A nanobody against the loop surface of a cupin protein

A surface made mostly of loops poses a mixed chemical problem: acidic side chains, small hydrophobic patches and exposed backbone lie close together, and a binder must repay every polar group it strips of water. Such is the site considered here, on a cupin domain-containing protein from Eubacteriales. Every structure and binding outcome below is a computed prediction, with no affinity measurement behind it.

The target sequence is MSYFARMNPAVYTEPHGSVNYPIFTAENAPVSGVSASAAVYLNDEYPVPGVHEDNEGFYVYAGKGMAKVGDEETAISEGCCFYAPAGVKHQIKKDKDCGELKIFLFHF

The starting nanobody is EVQLVESGGGLVQAGESLRLSCAASGSPISKYTPGWYRQPPGKQREGVAAIFYGDYTSYAESVKGRFAISKANAKNTVYLQMNSLRPEDTAVYYCKVSRGGAAYWGQGTQVTVSS

Structure prediction before any mutation:
């Protein structure tokens, strides 16, 4: 086990079209119940909402888009940080004039 | 921890149907967000279908209307019904369940669709 990890080259896409680059998973995380990944959003329309039993944090490190969390919706761009608490629906899309929206995701 | 075993793959002709099963053990699937992913030959693994918390389903555009994901909590099993199969559906199909960002994958089952 190591306290440090890099993006896993074994990337995959989600059904809504985002590309997921795992960093910390159940296999290598030094703390149980947490994870981290980089995600590249390529969808310019909202997908079916995500929702899960843990909390998820988001940090936009490149690009522009929109996020809807619960009943709140706002533009997001580099430097924006937000949370989807457990049980709260969330959706993310890139702006149409933006090639990619890059977000660091973490669950806790 | 949860272990996943996929079954139901095989060789079929275009237009036929298959039903994939993903048997879970070690933990109830009701605690997880299940999904099906596939890896076509020489391509990146891609998401096919998922059931989110609250039973919302999501499908890749290429399979909408042809594939259906479901689960039976009592059997601790996730299913993928694949109808009107096409040669481009040829791939290794993987079951995934996730919770807290942690993802658990099965070893995959091959689906080959001949023309």
């Amino acid at each position: 086990m190591s306290y440090f990890a890099r993006m896993n080259p074994a990337v995959y896409t989600e059904p809504h079209g985002s590309v997921n680059y795992p960093i910390f998973t159940a296999e290598n995380a030094p703390v149980s119940g947490v994870s981290a990944s980089a995600a590249v959003y390529l969808n310019d329309e909202y997908p079916v909402p995500g929702v899960h039993e843990d909390n998820e944090g988001f940090y936009v490190y490149a690009g522009k888009g929109m996020a809807k969390v619960g009943d709140e919706e706002t533009a997001i761009s580099e430097g924006c940080c937000f949370y989807a608490p457990a049980g709260v629906k969330h959706q993310i899309k890139k702006d149409k004039d933006c090639g990619e929206l890059k977000i660091f995701l973490f669950h806790f | 921890e949860v272990q996943l075993v996929e079954s139901g793959g095989g060789l079929v002709q275009a237009g036929e149907s298959l039903r994939l099963s993903c048997a879970a053990s070690g933990s109830p699937i009701s605690k997880y967000t299940p999904g099906w992913y596939r890896q076509p030959p020489g391509k990146q693994r891609e998401g096919v279908a998922a059931i989110f918390y609250g039973d919302y389903t999501s499908y890749a555009e290429s399979v909408k209307g042809r594939f259906a994901i479901s689960k039976a909590n009592a059997k601790n099993t996730v299913y993928l019904q694949m109808n009107s199969l096409r040669p481009e559906d040829t791939a290794v199909y993987y079951c995934k369940v996730s919770r807290g960002g942690a993802a658990y994958w099965g070893q995959g089952t091959q689906v080959t669709v001949s023309s």

Residues are numbered sequentially along each chain, not by an antibody scheme. Substitutions are always in the binder, and each variant is built on and compared with the best design so far, the incumbent.

At the start, the binder's framework lies along target Tyr12, Thr13 and Glu14. Framework Arg45 and Gly47 pair with the backbone of Thr13, while framework Tyr37 and Trp105 pack against Tyr12, and Lys96 of CDR3 forms a salt bridge with Glu14. The CDR2 and CDR3 loops reach target Val51, Glu53, Asp54 and Lys89.

The first variant combines Tyr53Gln in CDR2 with Gly100Arg in CDR3. The tyrosine rests on target Val51 and Glu53, and the glycine backbone hydrogen-bonds to target Asp54. Once both are in the sequence, predicted affinity is higher, and this becomes the incumbent. Gln53 lies against target Val51 and His52, while Arg100 only grazes target Gly33, Val34 and Asp54. Added positive charge near an acidic loop may help, but the contacts offer no clear explanation.

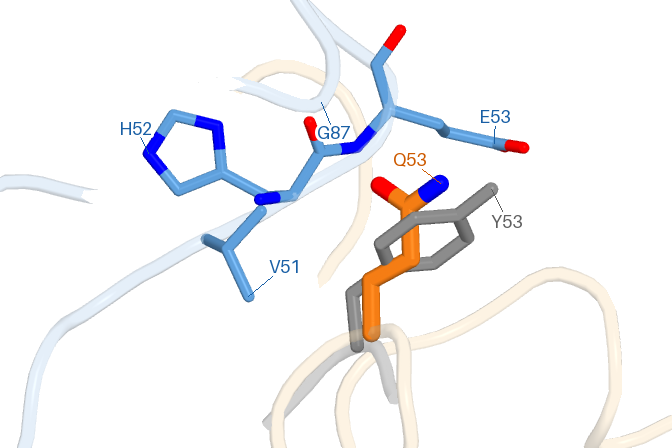
Tyr53Gln beside target Val51, His52 and Glu53, with the old side chain gray, the new one orange and target residues blue. Here and below, any dashes link polar atoms that lie close in one sampled model; some don't hold up in repeat predictions, and the text doesn't count them.

Arg99His and Gly101Ile both alter CDR3, where the arginine forms a salt bridge with target Glu53 and the glycine brushes target Ser35 and Asp54. What happens to predicted binding is that it drops sharply, and the incumbent stays. No reliable bound arrangement emerges. Either the loss of charge or a branched side chain in place of glycine could be responsible.

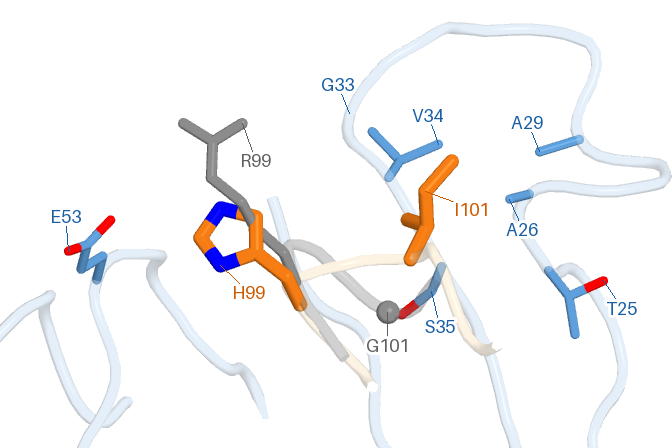
Arg99His and Gly101Ile with target Ala26, Ser35 and Glu53.

Gly101Ser changes that same lightly touching glycine on its own. With it in place, modelled binding is much weaker than for the incumbent, which is retained. Again the complex cannot be placed with confidence. This version of the binder may depend on glycine's backbone freedom, although there are no dependable contacts to test the idea.

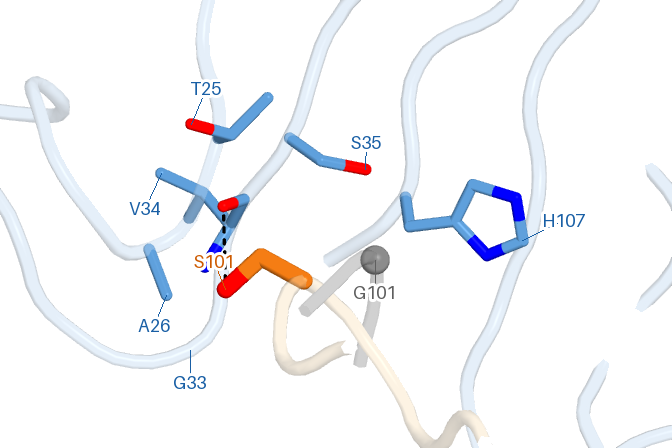
Gly101Ser near target Ala26, Val34 and Ser35.

In CDR2, Phe52Asn replaces a ring that skims target Pro49, Gly50 and Val51, and Gln53Tyr replaces the glutamine lying on target Val51 and His52. The binder with this pair is predicted to outbind the incumbent and takes its place. Asn52 hydrogen-bonds to the backbone of target Pro49, and the restored Tyr53 covers target Val51, His52 and Glu53. Elsewhere, binder Tyr56 gains packing on target Pro49, Arg100 settles against target Glu53, and Gly101 pairs with the backbone of target Ala26. A short amide suits exposed backbone, and both loops seem better seated, but the credit belongs to the pair.

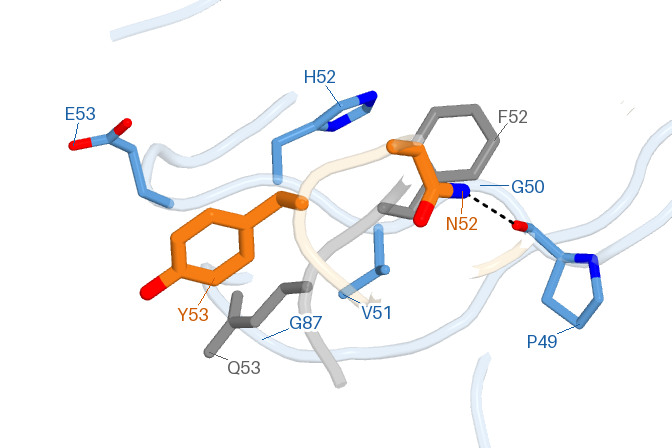
Phe52Asn and Gln53Tyr along target Pro49, Gly50, Val51, His52 and Glu53.

Tyr53Asn and Tyr56Val remove aromatic rings from CDR2. Tyr53 spans target Val51 to Glu53, while Tyr56 lies on target Val48, Pro49, Val51 and Lys89 and hydrogen-bonds to the lysine. This variant is computed to be a looser binder than the incumbent and is set aside. Asn53 no longer reaches target Glu53, and Val56 keeps only target Val48. CDR3 also shifts from target Glu53 and Ala26 toward Asp54. The smaller side chains probably cover too little of the loop.

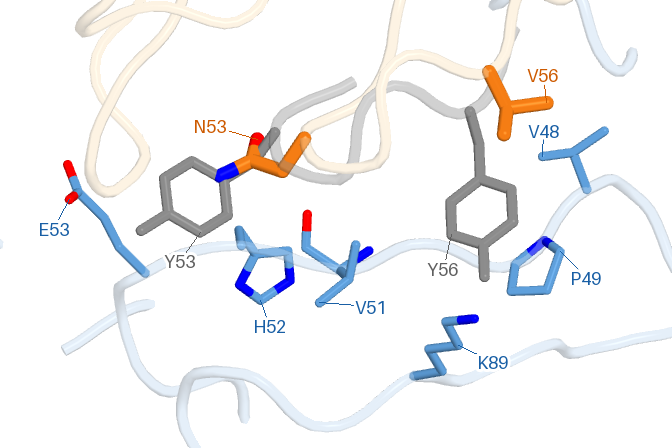
Tyr53Asn and Tyr56Val with target Val48, Pro49, Val51, Glu53 and Lys89.

Asn52Gly removes the amide bonded to the backbone of target Pro49, and Gly54Met adds bulk where CDR2 only just meets target Val51. Under these substitutions, the predicted interface becomes far weaker, so neither is kept. No trustworthy complex is obtained. A lost anchor and a strained loop are both plausible causes.

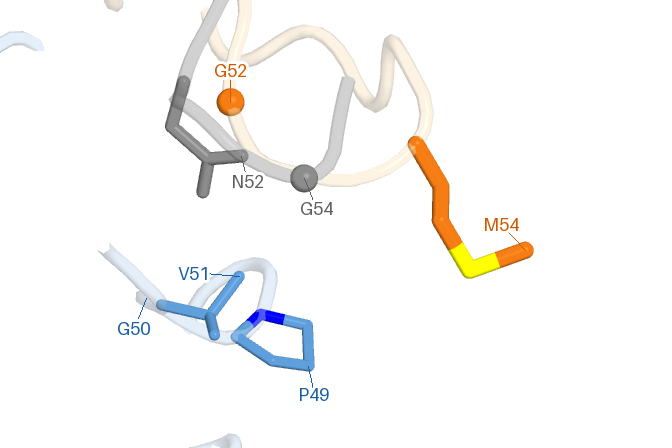
Asn52Gly and Gly54Met beside target Pro49, Gly50 and Val51.

Ser58Asp changes a CDR2 serine that makes only glancing contact with target Pro15 and Val48. Once it is in the sequence, affinity is expected to be higher, and the variant becomes the incumbent. Asp58 packs against target Pro15, His16 and Val48 and hydrogen-bonds to both the backbone and the side chain of His16. The carboxylate apparently reaches donors that serine leaves unused. Although the site carries several acids, this corner accepts a negative charge.

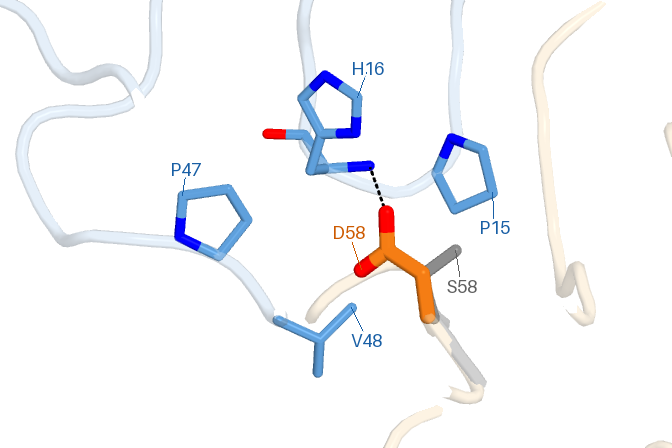
Ser58Asp with target Pro15, His16 and Val48.

Gly54Asp places an acid at the CDR2 glycine that skirts target Val51. Predicted binding goes down, and the glycine stays. The new aspartate packs on that valine, and binder Tyr37 and Lys96 gain contacts with target Glu14. However, binder Tyr56 leaves target Val51, Asp58 loses its bond to the backbone of target His16, and framework Gln44 loses its bond to the backbone of target Ala10. A side chain here seems to disturb the seating of the binder by more than its own contact repays.

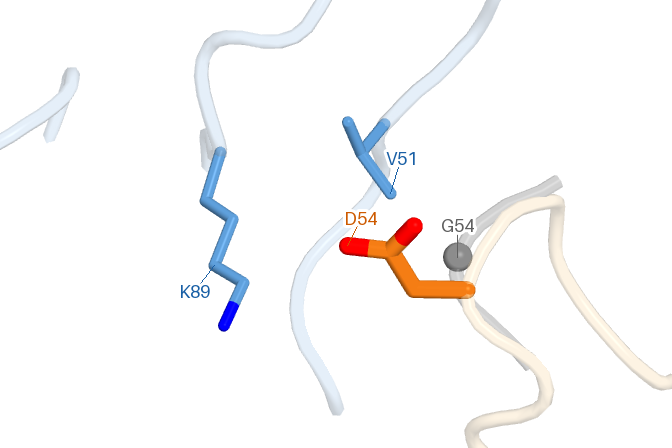
Gly54Asp near target Val51 and Lys89.

Tyr56Phe deletes the hydroxyl of the ring that hydrogen-bonds to target Lys89, and Arg99His replaces a salt-bridge partner of target Glu53. With both in place, binding is predicted to be weaker than for the incumbent, which stands. Phe56 still packs on target Val48, Pro49 and Lys89, but loses the hydrogen bond and the contact with Val51. His99 hardly reaches target Glu53, and binder Gly101 parts from target Ala26. Histidine is shorter than arginine and mostly neutral, so lost polar pairing at either position could explain the decline.

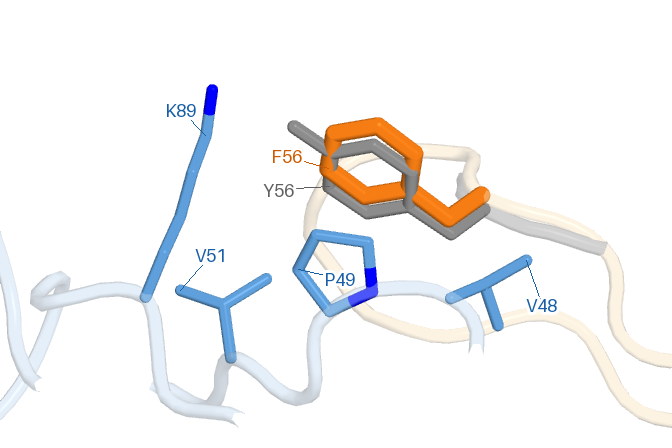
Tyr56Phe with target Val48, Pro49, Val51 and Lys89.

Tyr56Trp enlarges the ring lying between target Val48 and Lys89, while Asp58Pro replaces the carboxylate bonded to target His16. The binder with these substitutions is predicted to underperform the incumbent badly and is dropped. Its position on the target is too uncertain to read. Proline restricts the backbone and lacks aspartate's acceptors, and tryptophan may not fit, but neither effect is isolated.

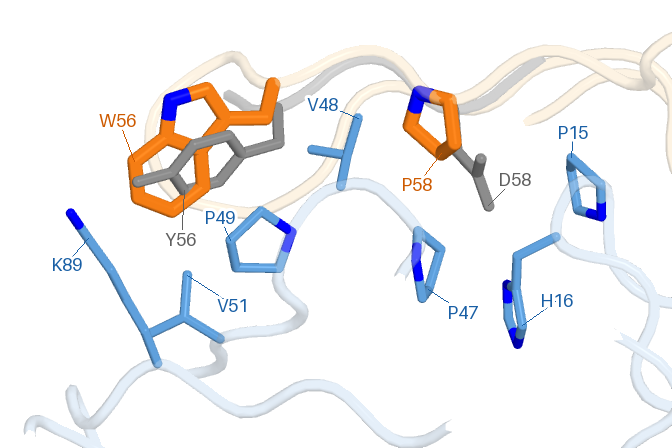
Tyr56Trp and Asp58Pro with target Pro15, His16, Val48, Pro49 and Lys89.

Tyr53Asp and Gly54Trp alter neighbors in CDR2: the ring covering target Val51, His52 and Glu53, and the glycine at the edge of Val51. The computed result is a much looser binder, and the incumbent holds. Trp54 finds packing on target Val51, His52 and Gly87, but Asp53 brings its negative charge close to target Glu53. Binder Arg99 and Arg100 lose their packing on that glutamate, and Arg100 loses its salt bridge. Repulsion probably contributes, as may the loss of glycine.

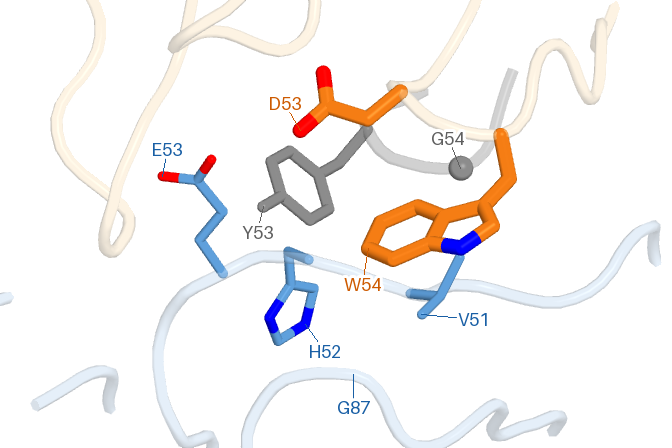
Tyr53Asp and Gly54Trp against target Val51, His52, Glu53 and Gly87.

Asn52Gln lengthens the amide bonded to the backbone of target Pro49, and Thr57Tyr enlarges a CDR2 residue in faint contact with target Val48. Under this pair, the modelled interface becomes weaker, and the incumbent is unchanged. Gln52 merely brushes the proline, Tyr57 adds no real packing, and binder Gly101 loses its bond to target Ala26. The extra methylene may carry the amide out of register, though the tyrosine could share the blame.

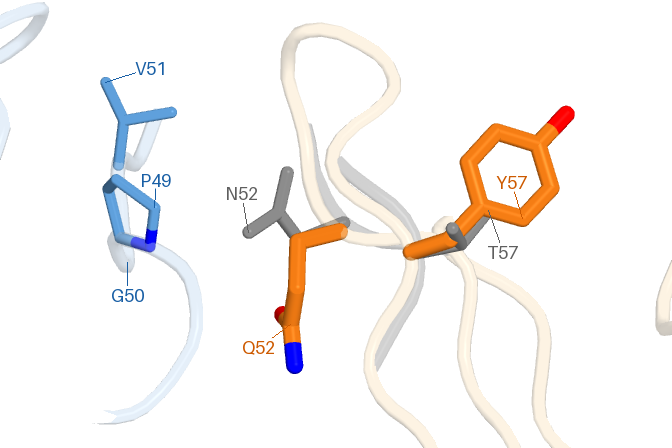
Asn52Gln and Thr57Tyr near target Pro49, Gly50 and Val51.

Asp58Ile and Arg99His replace the charged residues that engage target His16 and Glu53, respectively. Once they are in the sequence, predicted affinity is far lower, and both are discarded. Ile58 preserves the packing on target Pro15, His16 and Val48 without the hydrogen bonds, and His99 scarcely meets the glutamate. Binder Gln44, Arg100 and Gly101 also lose contacts. Giving up polar anchors in both loops is the likely cost.

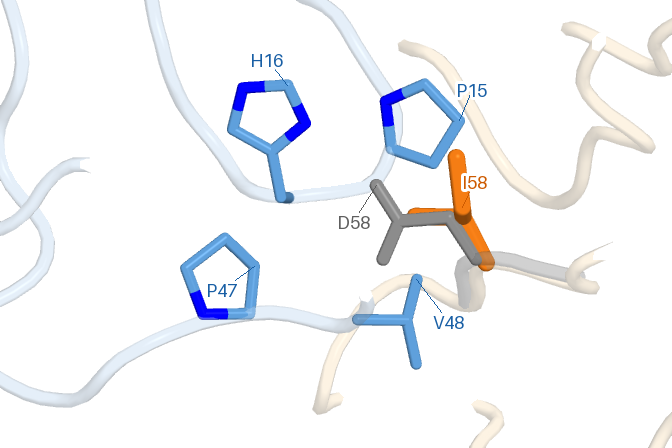
Asp58Ile with target Pro15, His16 and Val48.

Thr57Val exchanges a hydroxyl for a methyl group at the CDR2 position that grazes target Val48. Predicted binding goes up, and this variant becomes the incumbent. Val57 touches the target just as lightly, so the contacts do not explain the gain. An effect on the binder's own local structure is possible.

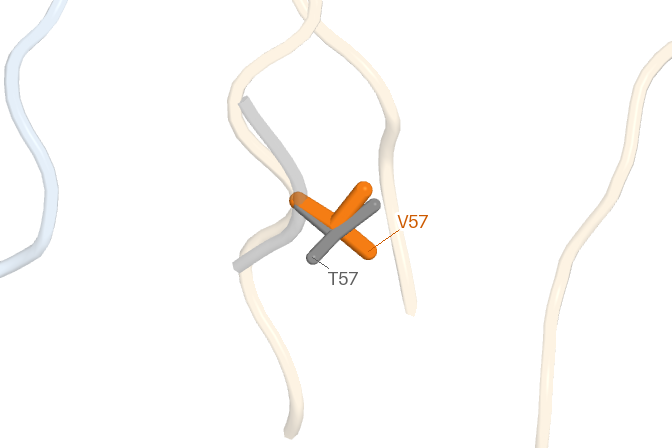
Thr57Val, with no target residue close enough to be drawn.

Gly101Ser now returns in a binder whose Gly101 pairs with the backbone of target Ala26. With the serine in place, predicted binding is about the same as for the incumbent, which is kept. Ser101 preserves the backbone hydrogen bond. The same substitution was very costly before that bond appeared, which suggests that tolerance here depends on how the rest of the binder seats CDR3.

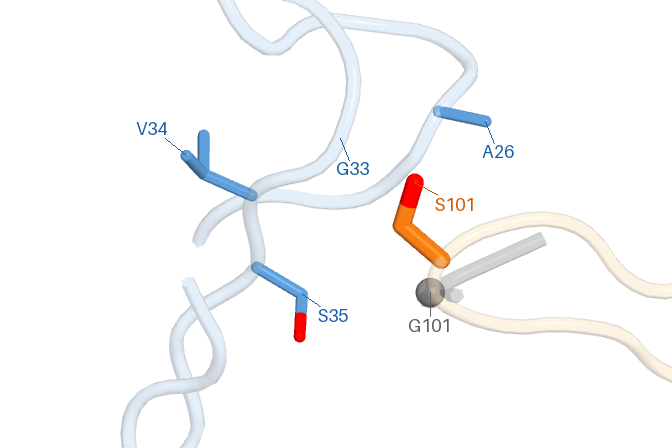
Gly101Ser beside target Ala26, Gly33, Val34 and Ser35.

Another variant joins Gly101Ser, at the glycine bonded to target Ala26, with Ala103Gln, at a CDR3 alanine that has no stable target contact. This binder is predicted to match the incumbent and does not displace it. Gln103 packs against and hydrogen-bonds to target Tyr12, and binder Ala60 meets target Pro15. Meanwhile, Ser101 packs on target Ala26 in place of the backbone bond, and binder Tyr37 loses its hydrogen bond to target Glu14. The gains and losses appear to cancel.

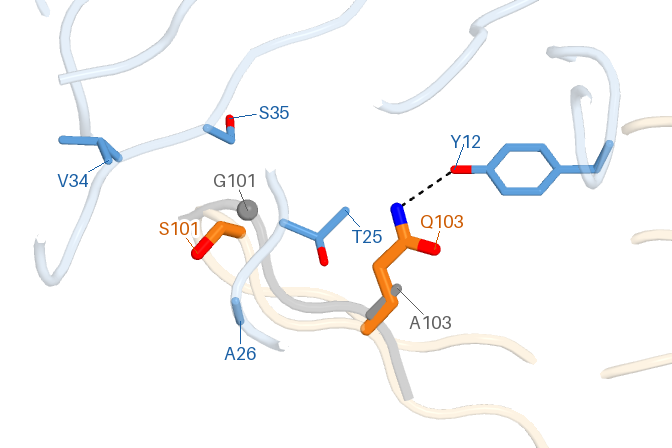
Gly101Ser and Ala103Gln with target Tyr12, Ala26 and Ser35.

Gly54Pro stiffens CDR2 where it skims target Val51, and Asp58Leu replaces the hydrogen-bonding partner of target His16. The prediction is for a much looser binder, so the incumbent remains. Pro54 makes no lasting contact, and Leu58 touches target Pro15 and Val48 but not His16. Binder Asn52 and Tyr56 both disengage from target Pro49, and Arg99 loses packing on target Glu53. This pattern suggests a distorted loop as well as a missing anchor.

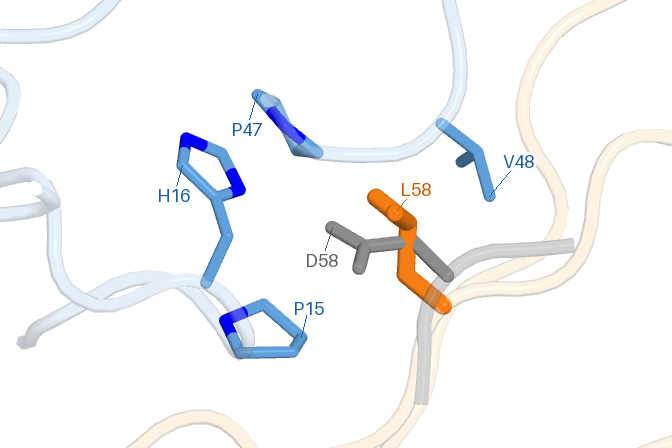
Asp58Leu with target Pro15, His16 and Val48.

Tyr53Arg replaces the ring over target Val51, His52 and Glu53, while Asp58Met replaces the acid bonded to target His16. Under these substitutions, the interface is predicted to become far weaker, and they are not adopted. Arg53 packs on target Val51 and His52 but forms no salt bridge with Glu53. Met58 retains the aspartate's packing without its hydrogen bonds. Binder Lys96 gains a salt bridge with target Glu14, but that apparently cannot make up for the losses in CDR2.

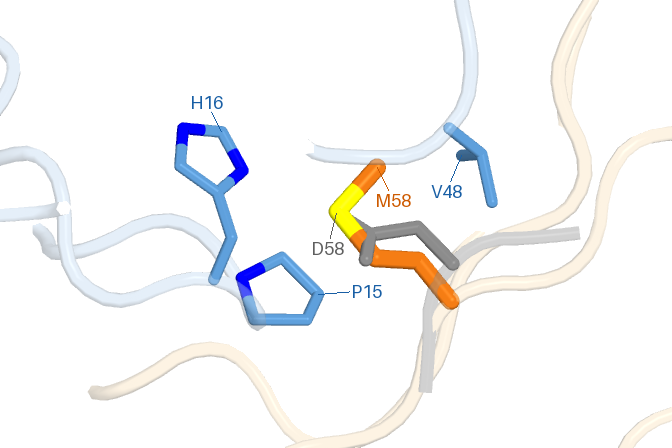
Asp58Met with target Pro15, His16 and Val48.

The best design overall is the Thr57Val incumbent, which carries Phe52Asn, Thr57Val, Ser58Asp and Gly100Arg, with position 53 back to tyrosine. Its interface is modelled with confidence, and it is predicted to bind far better than the starting nanobody.

Its sequence is EVQLVESGGGLVQAGESLRLSCAASGSPISKYTPGWYRQPPGKQREGVAAINYGDYVDYAESVKGRFAISKANAKNTVYLQMNSLRPEDTAVYYCKVSRRGAAYWGQGTQVTVSS

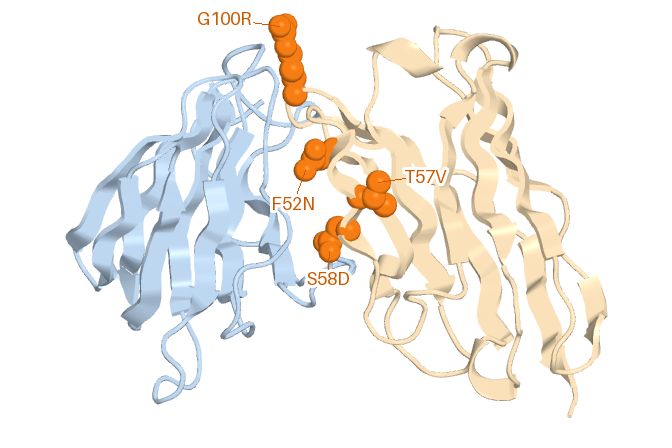
The whole final complex, with the target pale blue, the binder pale orange and the side chains that differ from the start as orange spheres.

The predictions favor a binder that matches this target's polar groups locally. The framework, never varied here, supplies the base: Arg45 and Gly47 pair with the backbone of target Thr13, while Tyr37 and Trp105, with Lys96 of CDR3, gather around target Tyr12. In CDR2, the clearest single gain with a visible cause is aspartate at 58, facing target His16. Also favored, though only from combined substitutions, are a short amide at 52 for the backbone of target Pro49, tyrosine at 53 across target Val51 to Glu53, and tyrosine at 56 to cover target Val48 and Pro49 and bond to Lys89. Valine is preferred to threonine at 57, for reasons the contacts leave open. In CDR3, arginines at 99 and 100 pair with target Glu53, and glycine is the safest residue at 101, beside the backbone of target Ala26.

The predictions argue against replacing glycine at binder position 54, placing an acid next to target Glu53, shortening Arg99 to histidine, or trading Asp58 for a nonpolar residue, although most of these changes were seen only alongside others. On this surface, added packing is not predicted to repay the loss of a well-placed hydrogen bond or salt bridge.